# A nanobody against a Flavobacteriaceae effector binding protein

Let's begin with a phenylalanine. It sits in an aromatic-rich loop of our target, a transcription activator effector binding protein from Flavobacteriaceae, and our starting nanobody reaches it with both CDR1 and CDR3.

Here is the target: MGNLVSVTPEIKELEPKILVGIKKEVSVLTMDNVTHWKNFVSRKDEIVNQIKGEYYSVQDYGKEYSFVNFNPAATFNKWAAIAVTNAEQVPNGMQVLELKGGLYAVFLYQGMAKDFSTAFQYIFTEWLPKTGYQLDQRPHFEFLDDRYLGAANPDSVEEIWIPIKNKKH

And here is the starting nanobody: QVQLVESGGGLVQAGGSLRLSCAASGYTFSIFWMGWYRQAPGKERELVAGIVRINGNTYYADSVKGRFTISRDNAKNTVYLQMNSLKPEDTAVYYCAAVKDPGYGSVYWGQGTQVTVSS

Folding the sequences together gives this model.
């Protein structure tokens, strides 16, 4: 189960949110998260309506993206973003992402970024298949606040938010 | 960190077979997916086959379906590519790849092994 604080997530309803950030279409083969976040962080103070300390690392997957039938060349939109009170002023080269809200499974991850994949594997291959839930077609994200102490700090904490819906027929 | 070492390449006549191996070492329990890419001279590297670590689900490029089989030995952190009915167009450097994290995109590459199929 990796570095998850609990193997059982909290099931939460997300209120709608507005994010501003840098979007990049990537695949696993083309992704460079370090550069992406460095570029965003260097410009975050341009965002005047930011809700300080509410950072979002977003994976906006397409309909055909599959963790079960994984294809590393498949693309999705990756975001480095921060919450805002309104999107009336958006810096050049940044875009708006509206999180519509809804039902999520929320896991706490504590550890270094290099170990994150074990938590991810548990969630999608052990936890999710054994529940009455399925993935919903909404962005996945990690929420980072002042508990996040950097990628190399084993005490760093982040929230993993997985969009879910009931398996109903 | 993950290190990947390929073996099993070589020269083979058309219609023949080869079996490639890729052994992963280092921080291997974090590997989500392993697979094989190939690159022919003057062409871009292309995905040939892949396998998900824990459920064994596989992917194959259309050009190799029915001829190539990927398999995995989890205890040895090794993946294999059995290549049957080889054609001259299969001639390429074959690279092993590993993905730690589909959300974060950490891809590791081996150094490659040459496969040459003579007509």
């Amino acid at each position: 189960m990796g570095n998850l604080v609990s193997v059982t997530p909290e099931i939460k309803e997300l209120e709608p949110k507005i994010l501003v950030g840098i979007k990049k279409e990537v695949s696993v083969l083309t992704m460079d998260n370090v550069t992406h976040w460095k570029n965003f962080v260097s410009r975050k103070d341009e965002i005047v309506n930011q809700i300080k300390g509410e950072y979002y690392s977003v994976q906006d997957y397409g309909k055909e993206y599959s963790f079960v039938n994984f294809n590393p060349a498949a693309t999705f939109n990756k975001w480095a973003a921060i919450a805002v009170t309104n999107a009336e002023q958006v810096p050049n080269g940044m875009q708006v992402l509206e999180l519509k809200g809804g039902l999520y499974a929320v896991f706490l991850y504590q550890g270094m970024a290099k170990d994150f994949s074990t938590a991810f594997q548990y969630i999608f291959t052990e936890w999710l298949p054994k529940t009455g839930y399925q993935l919903d077609q909404r962005p996945h994200f990690e929420f980072l606040d002042d508990r996040y102490l950097g990628a190399a700090n084993p005490d760093s904490v982040e929230e993993i938010w997985i969009p879910i819906k009931n398996k109903k027929h | 960190q993950v290190q990947l070492v390929e073996s099993g390449g070589g020269l083979v006549q058309a219609g023949g077979s080869l079996r490639l191996s890729c052994a992963a070492s280092g921080y291997t329990f974090s590997i989500f997916w392993m697979g094989w890419y190939r690159q022919a001279p003057g062409k871009e590297r292309e995905l040939v086959a892949g396998i998900v670590r824990i459920n064994g689900n596989t992917y194959y490029a259309d050009s190799v379906k029915g001829r190539f089989t990927i398999s995995r030995d989890n205890a040895k952190n090794t993946v294999y590519l059995q290549m049957n009915s080889l054609k001259p167009e299969d001639t390429a450097v074959y690279y092993c790849a590993a993905v730690k994290d589909p959300g974060y995109g950490s891809v590791y590459w081996g150094q490659g092994t040459q496969v040459t199929v003579s007509s």

Numbering runs sequentially along each chain, with no antibody scheme. That phenylalanine is the target's F70. The site also includes its loop neighbours F67 and V68, another loop carrying V28 and L29, and a helical stretch from F116 to T125.

Every structure and every binding outcome you'll meet comes from computation rather than experiment. Each mutant carries one substitution and is compared with the parent, meaning the best design so far.

## CDR3 between the helix and the aromatic loop

We start with Y104R in the binder's CDR3, where the tyrosine rests against the target's F116. Relative to the parent, this substitution greatly strengthens the predicted association. The arginine keeps the F116 contact and adds a salt bridge to the target's E158 and a backbone hydrogen bond with its N33. The binder's S30 also picks up the target's S117 and T118. Arginine probably suits this spot because its stem can lie along a ring while its charged tip reaches an acid. This mutant becomes the parent.

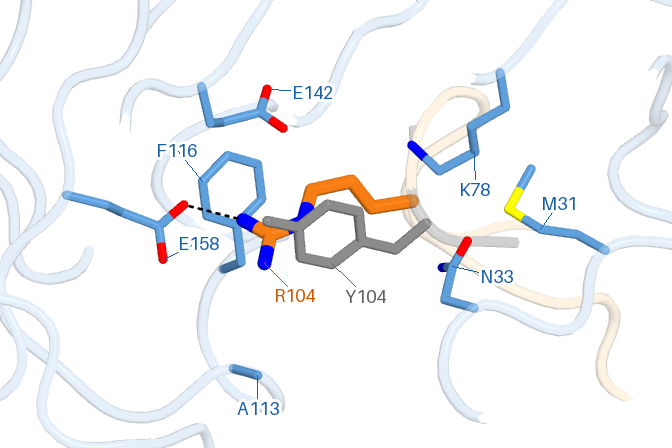
Y104R, with the old side chain gray, the new one orange and target residues blue, including N33, F116 and E158. Each close-up shows one of several predicted models, with close polar atoms joined by dashes; the text follows the consensus of the predictions, so the two can differ.

Now take P102I, in the same loop. The proline touches the target's F67, F70 and F120. Compared with the parent, this mutant is predicted to bind far more loosely. Yet the isoleucine keeps those neighbours and also reaches the target's V28, Y61, Y65 and F76. Elsewhere, the binder's F32 loses F67 and its S30 loses T118. Perhaps the larger side chain fits only by shifting CDR1, so the extra contacts come at a price. The proline stays in the parent.

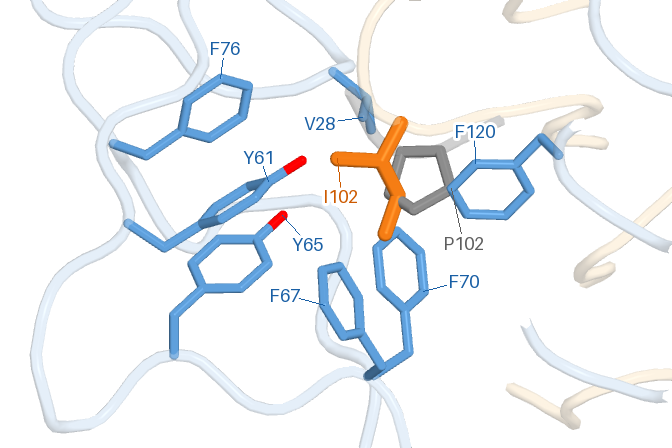
P102I among the target's V28, Y61, Y65, F67, F70, F76 and F120.

Next door is D101L, replacing an aspartate that lies against the target's S117 and F120. Benchmarked against the parent, this variant ranks far lower for predicted binding. The leucine leaves both residues and meets the target's F67 instead, while the binder's R104 loses its hydrogen bond with N33. That spread of changes suggests the aspartate helps hold CDR3 in position, and we keep it.

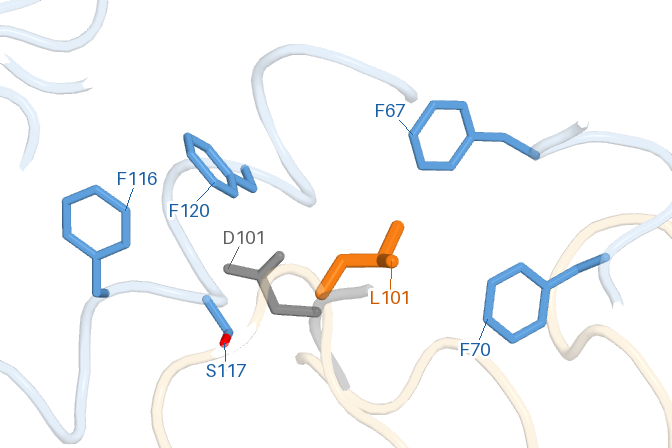
D101L with the target's F67, F70, F116, S117 and F120.

## CDR2 beside the aromatic loop

Moving to CDR2, we have V52L, where the valine touches the target's F70. Relative to the parent, the substitution leaves the predicted association about the same. The leucine keeps F70 and extends to the target's V68. There seems to be room here for a slightly larger hydrophobic group, with little reward for filling it. The parent keeps its valine.

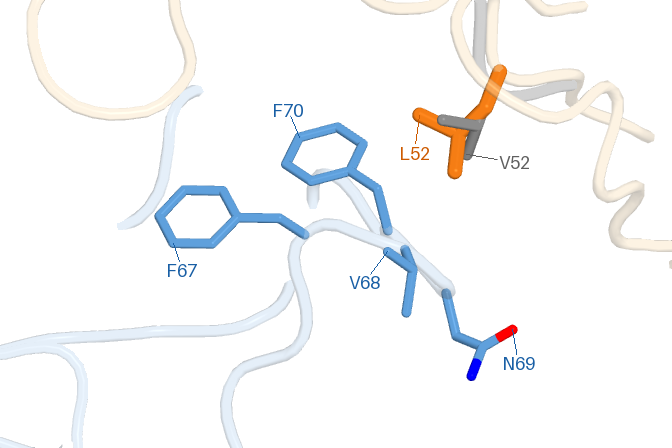
V52L beside the target's loop from F67 to F70.

## Along the base and tip of CDR3

Back in CDR3, consider K100L. The lysine lies against the target's S117. This substitution, compared with the parent, produces tighter predicted binding. The leucine still touches S117, and the new interactions appear farther along the loop: the binder's P102 gains a backbone hydrogen bond with the target's Y65, and R104 adds a salt bridge to the target's E142. An uncharged side chain may let the loop settle better, particularly with the target's positive K114 nearby. We carry L100 forward alongside R104.

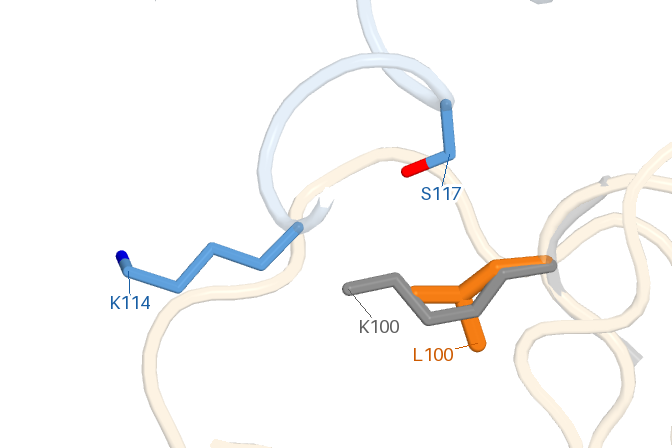
K100L near the target's K114 and S117.

On this parent we return to P102I. The proline touches the target's F67, F70 and F120, and has that backbone bond with Y65. Benchmarked against the parent, the variant ranks higher for predicted binding. The isoleucine gives up the hydrogen bond but again reaches V28, Y61, Y65 and F76. This time the binder's F32 holds on to F67. In CDR2, V52 and N55 gain contact with the target's V68, though N55 loses a hydrogen bond there, and R53 meets the target's T125.

Notice that the same substitution has now gone both ways, in parents that differ only at position 100. The isoleucine's own contacts can't explain that, since they are the same. Plausibly, L100 lets the loop seat it in the aromatic pocket without disturbing F32. I102 joins the parent.

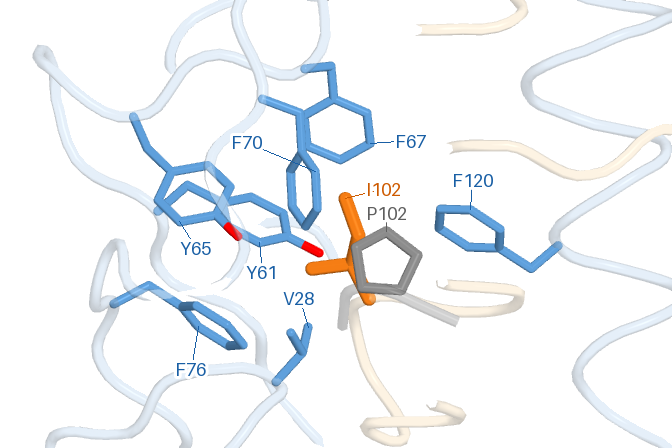
P102I in the L100 parent, surrounded by the target's V28, Y61, Y65, F67, F70, F76 and F120.

## Facing the helix

Over in CDR1, F29V replaces a ring that contacts the target's M1 and T118. Relative to the parent, it greatly weakens the predicted association. The valine only grazes the target's Q121, and CDR2 loses its new contacts with V68 and T125. Valine is probably too short to span the gap that the ring fills. We keep F29.

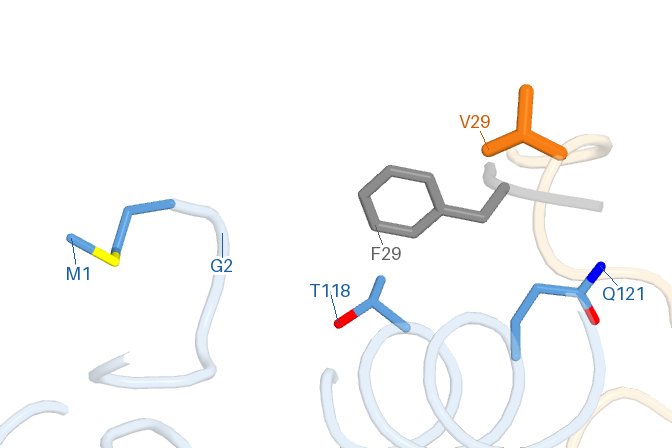
F29V with the target's M1, G2, T118 and Q121.

We also revisit D101L, now flanked by L100 and I102. The aspartate still touches the target's S117 and F120. Compared with the parent, the mutant shows far looser predicted binding. Here the leucine retains both contacts and adds the target's F116, but the binder's F29 loses M1 and its F32 loses F120. Unlike P102I, this substitution fares the same in both backgrounds, and the aspartate stays.

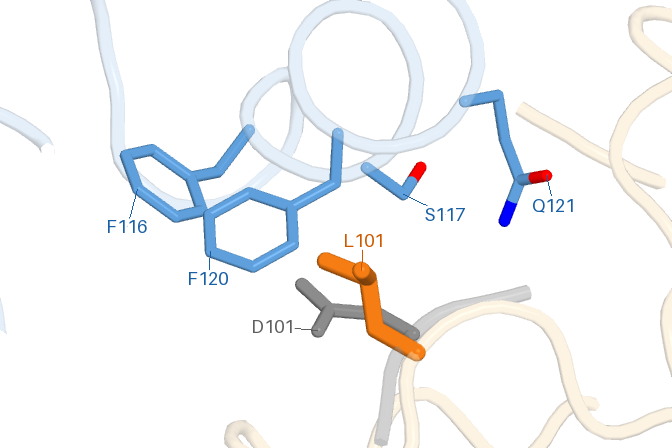
D101L against the target's F116, S117, F120 and Q121.

What about L100V? In this parent, the binder's leucine touches the target's S117 and Q121. The valine variant ranks far below the parent for predicted binding. It keeps S117 but no longer reaches Q121, and contacts from CDR1 and CDR2 slip as well. Being hydrophobic is apparently not enough; leucine's extra length, or its branching farther from the backbone, likely matters. L100 remains.

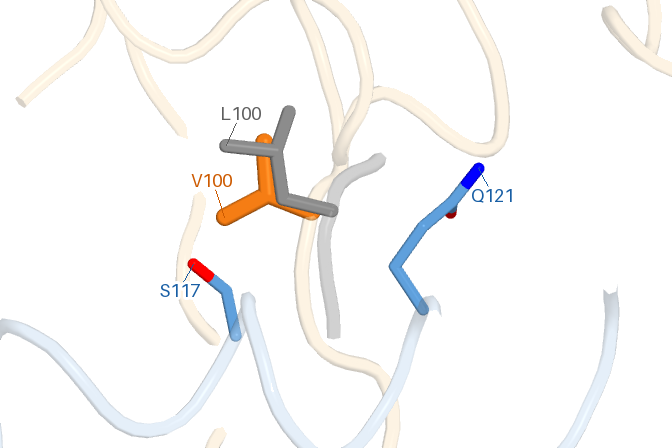
L100V beside the target's S117 and Q121.

L100R puts a long, charged side chain in place of that same leucine on S117 and Q121. Relative to the parent, it sharply weakens the predicted association. The arginine touches S117 and makes a backbone hydrogen bond with Q121, while the binder's F29, R53 and N55 each lose a packing contact. Taken with lysine and valine, this suggests the position favors a neutral side chain of leucine's reach. The parent is unchanged.

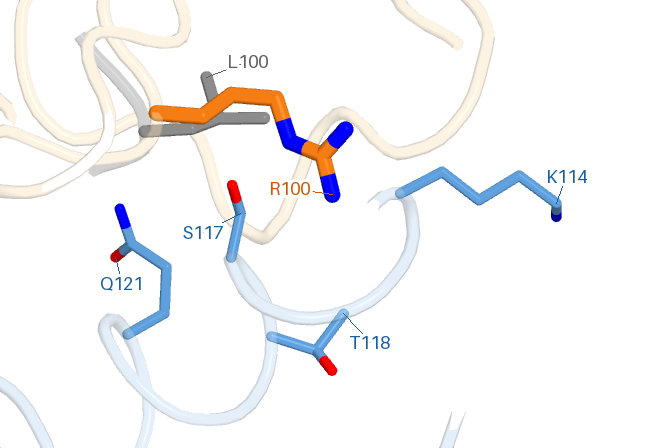
L100R with the target's K114, S117, T118 and Q121.

Then comes D101M, a flexible hydrophobic chain where the aspartate meets the target's S117 and F120. This substitution, compared with the parent, gives far looser predicted binding. Methionine covers F116, S117 and F120, but the binder's I102 loses its contact with F120. Both hydrophobic replacements may crowd the neighbouring residues or remove a loop-shaping role of the aspartate. The contacts don't settle which, and D101 stays.

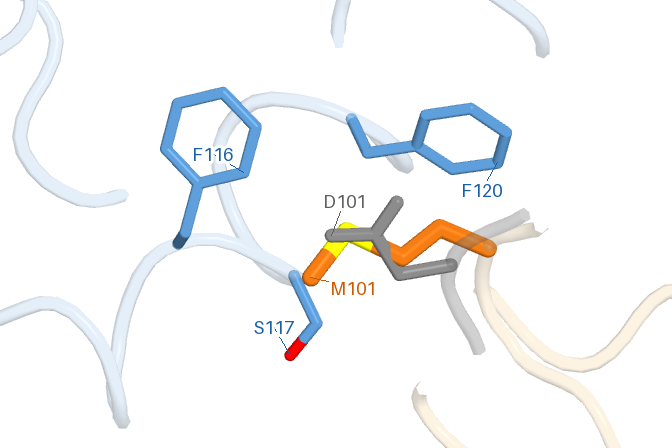
D101M against the target's F116, S117 and F120.

## Around F70 and V68

At the base of CDR3, V99M replaces a valine that touches the target's V28 and F70. Benchmarked against the parent, this variant ranks far lower for predicted binding. Methionine keeps both and adds the target's L29 and P72, yet the binder's F32 loses F67 and CDR2 gives up contacts. The longer side chain may act as a wedge where valine already fits. We keep V99.

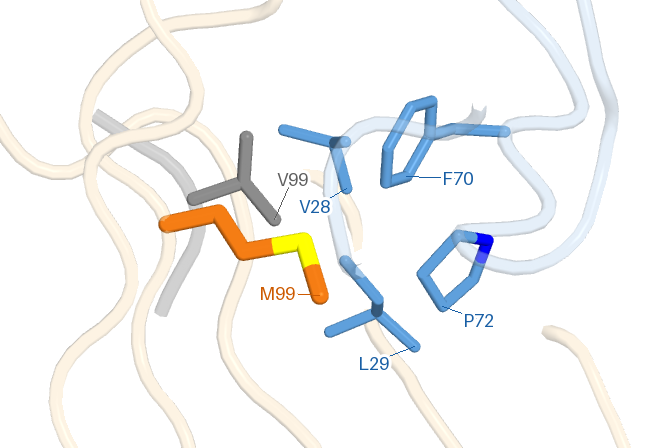
V99M among the target's V28, L29, F70 and P72.

In CDR1, W33L replaces the tryptophan lying against the target's F70 and P72. Relative to the parent, it greatly weakens the predicted association. The modelling finds no reliable placement for this mutant, so there are no new contacts to discuss. A broad indole suits both phenylalanine and proline as partners, and it may be an anchor that leucine can't replace. W33 stays.

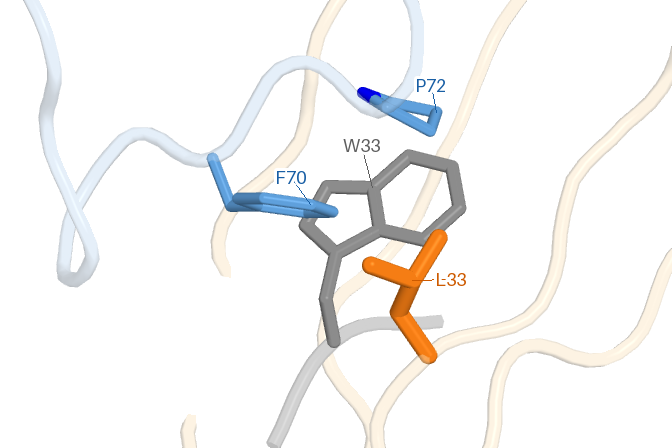
W33L at the target's F70 and P72.

In CDR2, N55T changes an asparagine that touches the target's V68. Compared with the parent, predicted binding is far looser. The threonine makes no lasting contact with the target, and the binder's V52 and R53 lose V68 and T125. Threonine's branching may not suit this turn, though those same losses recur in unrelated mutants, so the explanation is tentative. The asparagine remains.

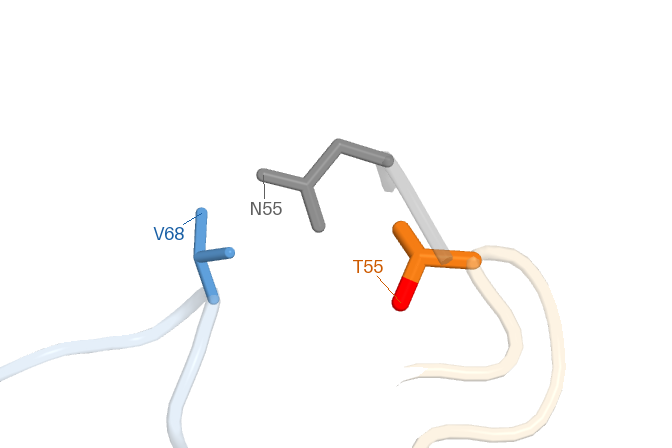
N55T near the target's V68.

With F32L we are back in CDR1, where the ring contacts the target's F67, F70 and F120. This variant ranks far below the parent for predicted binding. Of those partners, leucine keeps only F120. The phenylalanine seems to bridge the aromatic loop and the helix, a span that the smaller side chain can't cover. We keep F32.

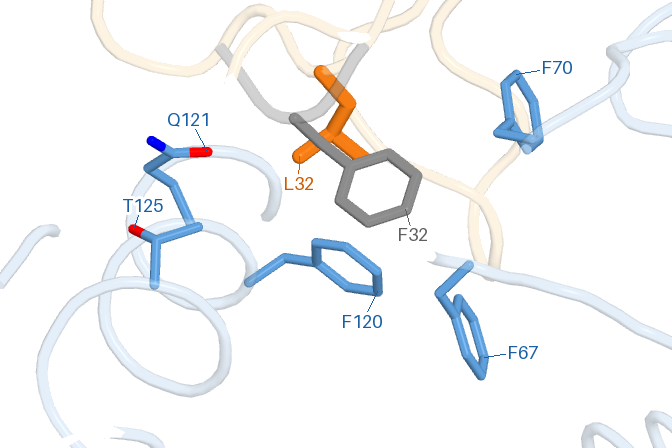
F32L with the target's F67, F70, F120, Q121 and T125.

## The whole interface

The best design overall carries Y104R, K100L and P102I, all in CDR3. It is predicted to bind far better than the starting nanobody, and its modelled interface is a confident one.

Here is its sequence: QVQLVESGGGLVQAGGSLRLSCAASGYTFSIFWMGWYRQAPGKERELVAGIVRINGNTYYADSVKGRFTISRDNAKNTVYLQMNSLKPEDTAVYYCAAVLDIGRGSVYWGQGTQVTVSS

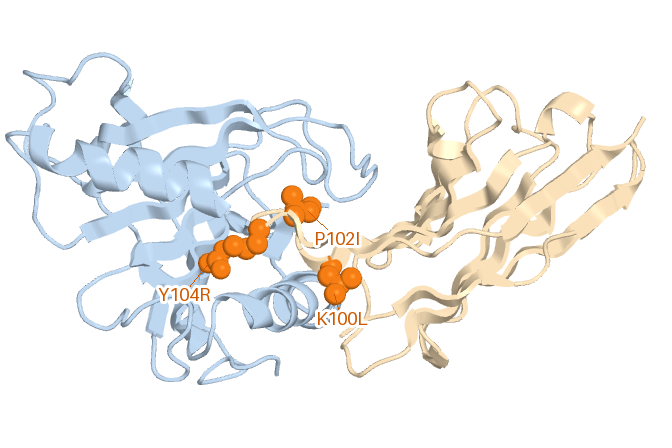
The final complex, with the target pale blue, the binder pale orange and the side chains that differ from the start as orange spheres.

So what does this target want? Around its F70, the predictions favor large aromatics at binder positions 32 and 33 and a compact valine at 99. Its aromatic pocket favors isoleucine at 102, a gain seen only with leucine at 100. Its E142 and E158 favor arginine at 104. Along the helix, the predictions favor phenylalanine at 29, leucine at 100 and aspartate at 101. Beside the target's V68, asparagine is preferred at 55, while 52 accepts valine or leucine.

The predictions argue against shrinking the CDR1 aromatics, against methionine at 99 or threonine at 55, against valine or a positive charge at 100, and against larger hydrophobic residues at 101. Above all, they favor side chains that fit without dislodging their neighbours, because touching more of the target is often not enough.